Minibinder design against a carboxymuconolactone decarboxylase-like protein

The surface covered by the binder was mostly helical, a mix of charged, polar and hydrophobic side chains on a carboxymuconolactone decarboxylase-like domain-containing protein from Gammaproteobacteria. The binder had 79 residues, and a script chose the swaps made in it. All structures and binding outcomes here were predicted, with no experimental measurements behind them.

Target sequence: MSTRLSQQSVYRLVPRLAKHLTALGNLAVDSTLDRTIVHLVNLRVSQINHCCFCQHMHSQEARDDGEHQVRLDVLPAWREAPCFSTQERAALAWAEALTLISQQPSISDDTYQNALTAFGEQGLIDLTAIIVQINSWNRISVGFQFSPDISI

Starting binder sequence: DEDYRRIMRWLRYMVGGGNDVDDVEVAIAMLRVDDGDESAADADQARMMRRFLREQIPALEAKGEHDLAAQARRVLAEQ

Backbone model:
Amino acid sequence: MSTRLSQQSVYRLVPRLAKHLTALGNLAVDSTLDRTIVHLVNLRVSQINHCCFCQHMHSQEARDDGEHQVRLDVLPAWREAPCFSTQERAALAWAEALTLISQQPSISDDTYQNALTAFGEQGLIDLTAIIVQINSWNRISVGFQFSPDISI
Amino acid sequence: DEDYRRIMRWLRYMVGGGNDVDDVEVAIAMLRVDDGDESAADADQARMMRRFLREQIPALEAKGEHDLAAQARRVLAEQ
Repeated sequence: MSTRLSQQSVYRLVPRLAKHLTALGNLAVDSTLDRTIVHLVNLRVSQINHCCFCQHMHSQEARDDGEHQVRLDVLPAWREAPCFSTQERAALAWAEALTLISQQPSISDDTYQNALTAFGEQGLIDLTAIIVQINSWNRISVGFQFSPDISI
Repeated sequence: DEDYRRIMRWLRYMVGGGNDVDDVEVAIAMLRVDDGDESAADADQARMMRRFLREQIPALEAKGEHDLAAQARRVLAEQ
């Protein structure tokens, strides 16, 4: 459908891009980060960045790992939803703040401190790496208009 | 094995939903990156890409993708 460079072309022609972005996720695998939180963050960031390809991928990954569809349904409204833990809320707030940095003059001390309290120093840095990773995937996928394999 | 399955899900989705030929071409290109990185994380990623290539070679041969299978074998020998 897209007339832009295909996903395979982008990553075949510049394989360093795929290699190093994937490695950011490898760093998080050796951490204490809950995979549930990683999926929520990946999906929420993809929603903010309007990445259809990444939203499809990450919602499916979450469900494959046992996530409940009702939590995914209300994720864009996580501040109002009663089904996200304090730790999940801290991750989502940090993820939104870092994703929207060009739209805000600063990130509040409360947002930072809540994330630090919930994850500790190492966990916060691992979470930040995941957020940088998904934002980078989103930019590539949206910029080249990668199409998800969706049939109805 | 769990890390391998997770990485392979990413690889397959990155190249358009698991087209085996495209997936193999990307894996070969990633293994040929010469950036001097010898970290443990790089070694783990490379090990998983090599495992993927070894698993795909018989299917490539069965499909008549002999040139691609030969490329996969060559990059494995270079590692």

Round 1 made W10F and Q45M in the starting design. In the binder's first helix, Trp10 lay against target Met57, His58 and Trp137; in its third, Gln45 touched target Lys19 and hydrogen-bonded to its backbone. Engineered together, the swaps were predicted to preserve binding, and neither was kept. Phe10 met target Asn26, Met57 and Glu61, and Met45 met Thr22 and Leu27, so new packing may have offset what was lost.

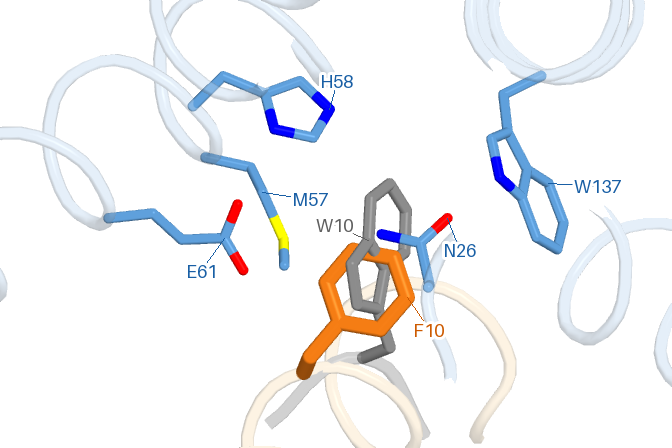
W10F, old side chain in gray and new in orange, with target Asn26, Met57, His58, Glu61 and Trp137 in blue. Only one of the repeated predictions is pictured each time, with dashes for its possible hydrogen bonds; only those that persist from model to model count as bonds in the text.

Round 2 tried E25R in the second helix, where binder Glu25 hydrogen-bonded to target Gln8. Predicted affinity turned out about the same, and the swap was dropped. Arg25 rested against target Arg12 instead, which suggested that the bond to Gln8 was dispensable.

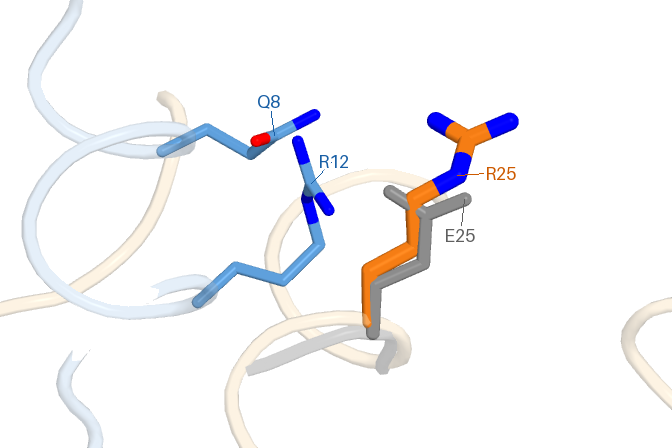
E25R with target Gln8 and Arg12.

Round 3 tried D22S in the same helix, where binder Asp22 leaned on target Gln8. The modelled association seemed to hold, and Asp22 stayed. Serine reached the same glutamine, so a negative charge was probably unnecessary here.

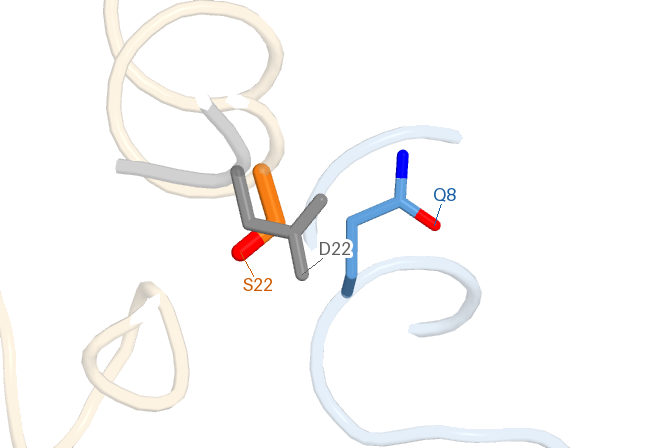
D22S with target Gln8.

Round 4 made E25Y, again replacing the binder glutamate bonded to target Gln8. The swap left predicted binding essentially intact and was not adopted. Like arginine, tyrosine settled against target Arg12, and the position appeared indifferent to charge.

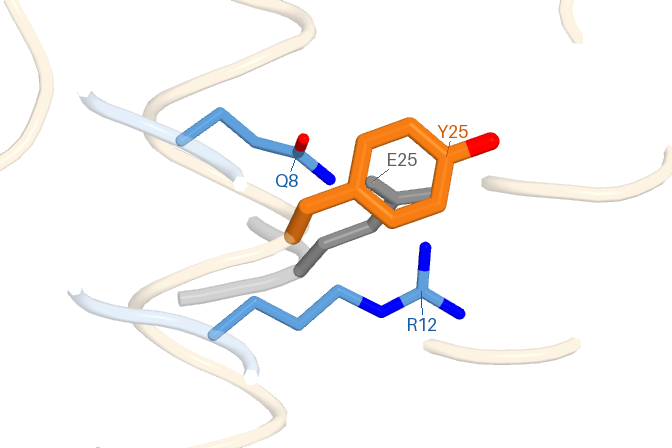
E25Y with target Gln8 and Arg12.

Round 5 combined Y13N and A29I. Binder Tyr13, in the first helix, touched target Met57 and bonded through its backbone to Gln7; binder Ala29, in the second, sat against target Pro15. Computed affinity came out lower, and both were discarded. The binder could not be placed reliably, so no contacts explained the result. Losing the ring or crowding the proline could have been responsible.

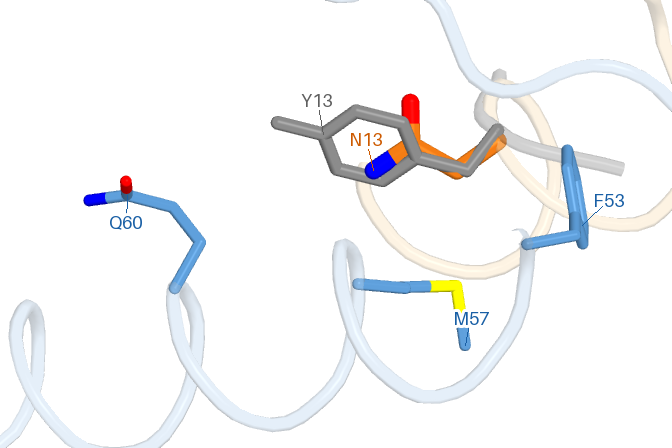
Y13N with target Phe53, Met57 and Gln60.

Round 6 tried V15L in the first helix, where binder Val15 only grazed target Gln7. The predicted association improved, and this became the best design so far. Leu15 reached target Tyr11, Ala18 and Trp137, probably filling a hydrophobic patch that valine was too short for. The pose also shifted: binder Trp10 left target Trp137 for Gln60 and Asp64, binder Tyr13 gained target His56, and binder Asp42 lost its salt bridge to target Lys19.

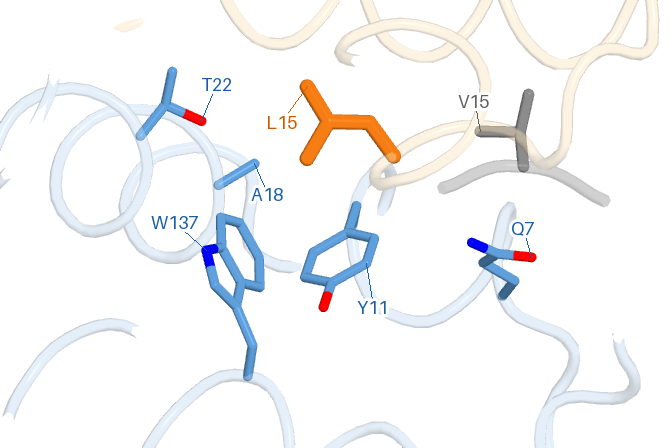
V15L, with the old binder laid onto the new pose, beside target Gln7, Tyr11, Ala18, Thr22 and Trp137.

Round 7 made I7F at a first-helix position with no consistent target contact. Engineered into the best design so far, it loosened modelled binding and was rejected. Phe7 merely brushed target Thr22, which binder Leu11 no longer touched, and binder Trp10 lost target Gln60 and Asp64. The ring may have pushed the helix out of place.

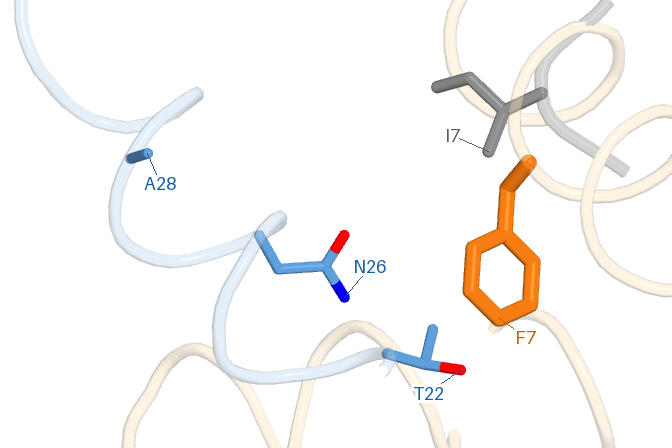
I7F with target Thr22, Asn26 and Ala28.

Round 8 tried D42Q in the third helix, where binder Asp42 rested on target Lys19. Expected affinity was about unchanged, and the swap was set aside. Gln42 hydrogen-bonded to target His20, apparently an even trade for an acid that had already lost its salt bridge.

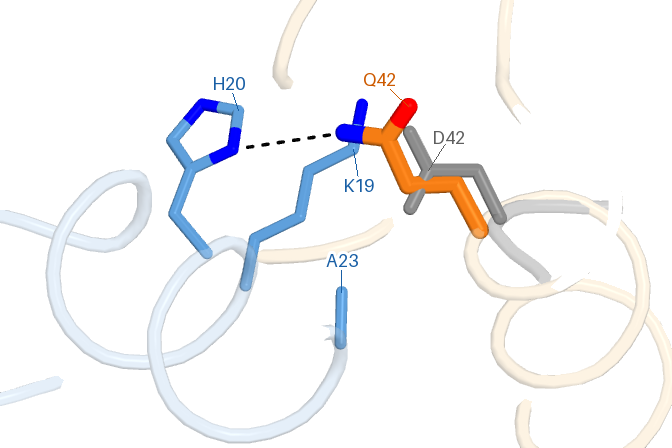
D42Q with target Lys19, His20 and Ala23.

Round 9 paired M14R with Q45L. Binder Met14, in the first helix, lay on target Met57 and Trp137 with a backbone bond to Gln7, and binder Gln45 still held target Lys19. The computed association improved, and both swaps were carried forward. Arg14 kept methionine's contacts and added a hydrogen bond to target His58, as suits a long chain with a polar tip. Leu45 gave up the bond to the target backbone but packed against Lys19 and Thr22. Either swap could have supplied the gain.

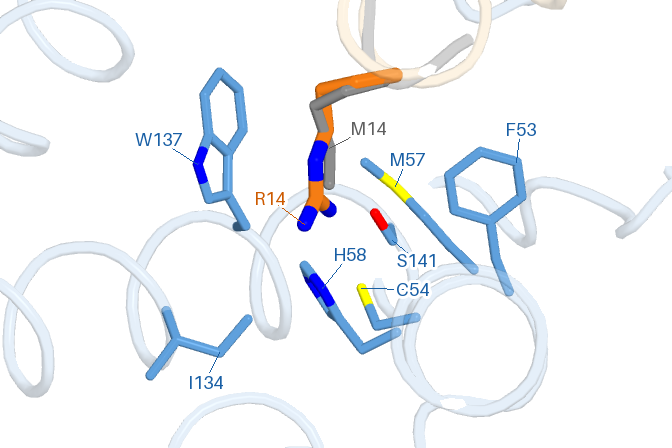
M14R with target Phe53, Cys54, Met57, His58 and Trp137.

Round 10 combined A41V and D42Q in the third helix, where binder Ala41 touched target Ala23 and binder Asp42 touched target Lys19. Together they tightened predicted binding, and both joined the best design so far. Val41 extended to target Leu27, while Gln42 hydrogen-bonded to target His20 and the Lys19 backbone. The earlier neutral result for D42Q hinted that valine's added hydrophobic contact mattered, but the surrounding design had changed, so the credit remained uncertain.

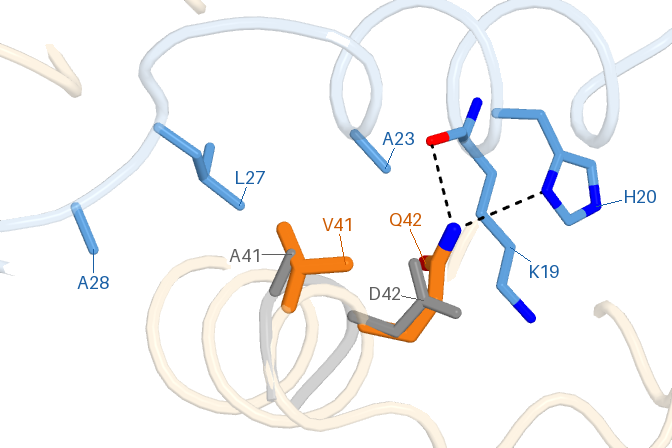
A41V and D42Q with target Lys19, His20, Ala23 and Leu27.

Round 11 made W10F and Y13F. Binder Trp10 now lay along target Met57, Gln60 and Glu61. Binder Tyr13 nestled among target Phe53, His56, Met57 and Asp149, hydrogen-bonding to His56 and the Asp149 backbone. Modelled affinity turned out lower, and neither was kept. Phe10 retained tryptophan's partners and added target Asp64, but Phe13 kept only its backbone bond to target Gln7. The missing hydroxyl was the likelier cause, although it was not tested alone.

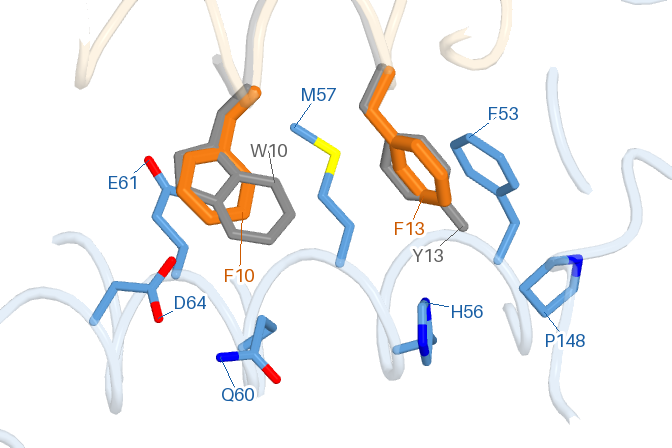
W10F and Y13F with target Phe53, His56, Met57, Gln60 and Glu61.

Round 12 paired Y13H, at that same hydrogen-bonded binder tyrosine, with A29V, where alanine sat against target Arg12 and Pro15. The predicted association deteriorated sharply, and both were dropped. His13 still touched target Phe53 and Met57 but lost His56 and Asp149, perhaps for lack of reach. Val29 kept alanine's partners, yet nearby binder Val26 lost target Tyr11, so crowding may also have contributed.

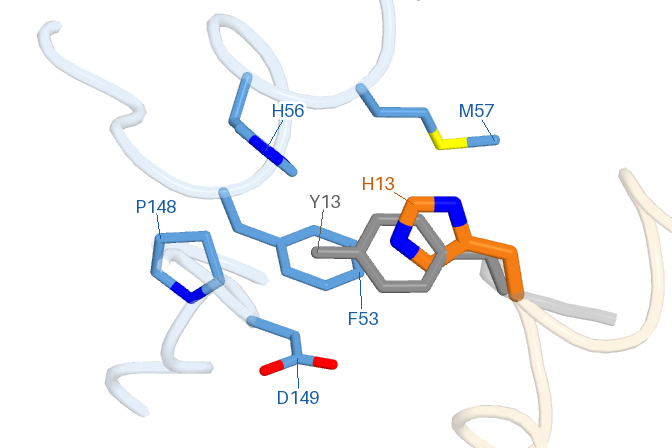
Y13H with target Phe53, His56, Met57, Pro148 and Asp149.

Round 13 made R6Q and G16Y in the first helix. Binder Arg6 lay against target Arg35 despite their like charges, and binder Gly16 had no regular partner. The pair greatly loosened computed binding and was rejected. Gln6 hardly reached Arg35, Tyr16 made a backbone bond to target Gln7, and binder Tyr13 lost target Asp149. Any relief of repulsion was apparently outweighed, possibly by lost packing or by replacing a glycine whose flexibility the helix needed.

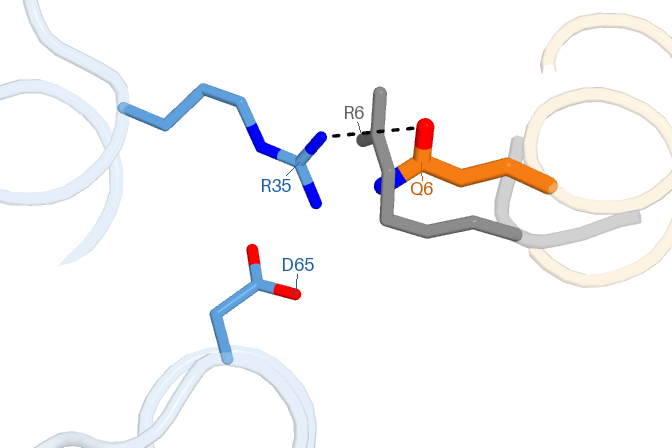
R6Q with target Arg35 and Asp65.

Round 14 combined R14H and M30V. Binder Arg14 lay on target Met57 and Trp137 and bonded to His58; binder Met30, in the second helix, covered target Ala18 and Lys19. Predicted affinity was much lower, and both were discarded. His14 kept the packing but not the His58 bond, and Val30 traded target Ala18 for Pro15. Both replacements were shorter, and either may have fallen short.

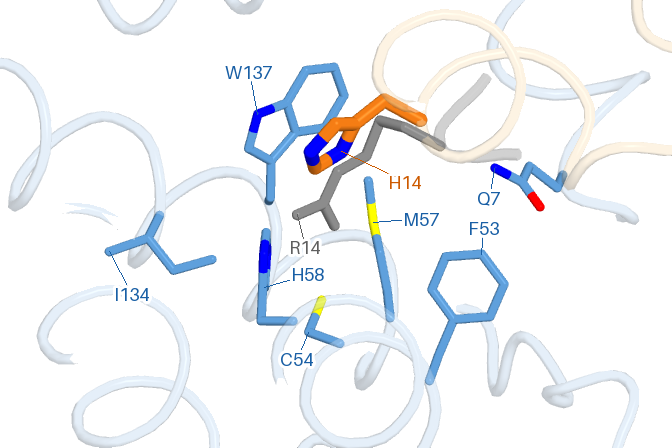
R14H with target Gln7, Met57, His58 and Trp137.

Round 15 tried V41T and L45V, where binder Val41 touched target Ala23 and Leu27 and binder Leu45 touched target Lys19 and Thr22. The modelled association weakened greatly, and neither was retained. Thr41 lost Leu27, and Val45 moved from Lys19 to Ala23 while keeping Thr22. A more polar residue beside a shorter one probably covered this largely hydrophobic surface less well.

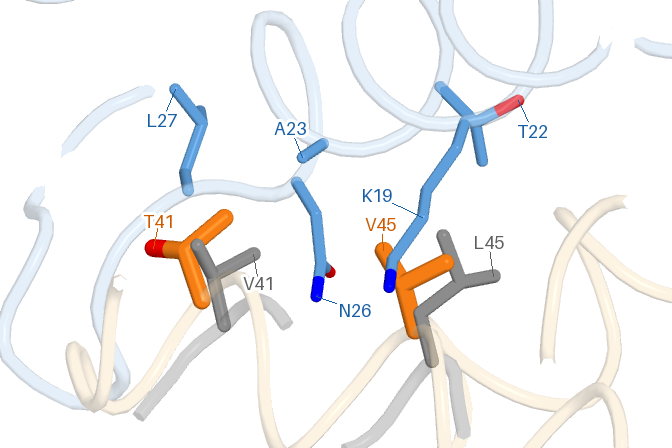
V41T and L45V with target Lys19, Thr22, Ala23 and Leu27.

Round 16 made A29W alone, at the binder alanine facing target Arg12 and Pro15. It was predicted to loosen binding by a wide margin and was dropped. Trp29 added target Gln8 and Tyr11, but binder Tyr13 lost its packing on target His56 and Asp149. The large ring may have levered the binder away from more valuable contacts.

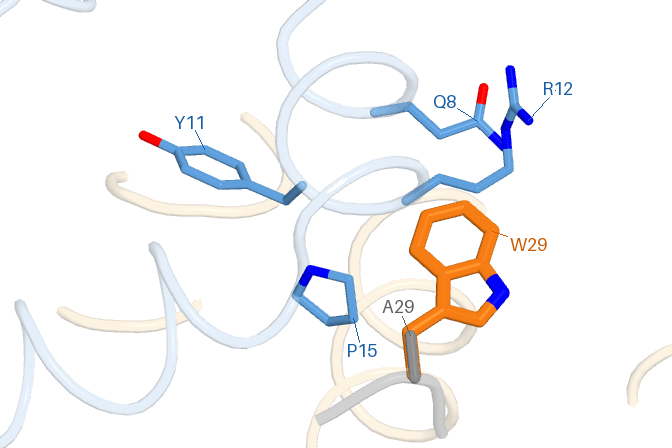
A29W with target Gln8, Tyr11, Arg12 and Pro15.

Round 17 paired W10L with A59S. Binder Trp10 lay along target Met57, Gln60 and Glu61, while binder Ala59, in the third helix, had no lasting target contact. Expected affinity turned out lower, and both were rejected. Leu10 turned to target Thr22 and Asn26, and Ser59 remained out of contact. Leaving the Met57 surface was the likelier cause, though an effect of serine on the helix could not be excluded.

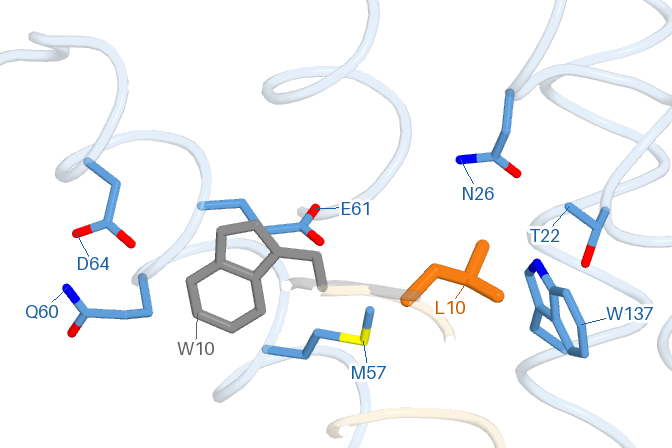
W10L with target Thr22, Asn26, Met57, Gln60 and Glu61.

The overall best was the round 10 design, carrying M14R, V15L, A41V, D42Q and Q45L. Its predicted binding was far better than the start's, and its interface was modelled with confidence.

Final binder sequence: DEDYRRIMRWLRYRLGGGNDVDDVEVAIAMLRVDDGDESAVQADLARMMRRFLREQIPALEAKGEHDLAAQARRVLAEQ

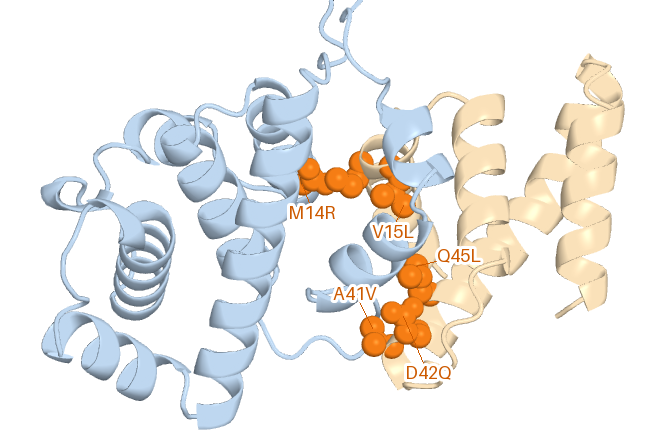
The final complex, target in pale blue and binder in pale orange, with side chains that differ from the start as orange spheres.

The predictions favored a binder anchored by its first helix. The clearest gain was leucine at binder position 15, against target Tyr11, Ala18 and Trp137. Evidence from paired swaps also favored an aromatic ring at 10 over target Met57, tyrosine at 13 bonding to target His56 and Asp149, and arginine at 14 reaching target His58. In the third helix, it favored hydrophobic valine at 41 and leucine at 45 along the target stretch from Lys19 to Leu27, with glutamine at 42 bonding to Lys19 and His20. Binder positions 22 and 25 tolerated the changes tried.

The predictions argued against extra bulk at binder position 29, where alanine fitted against target Pro15, and against phenylalanine at 7. Less certainly, they argued against shortening binder Arg14, Met30 or Leu45, or replacing Arg6 and Gly16 together. Above all, they favored leaving binder Tyr13 seated, since designs that loosened its hold on the target consistently fared worse.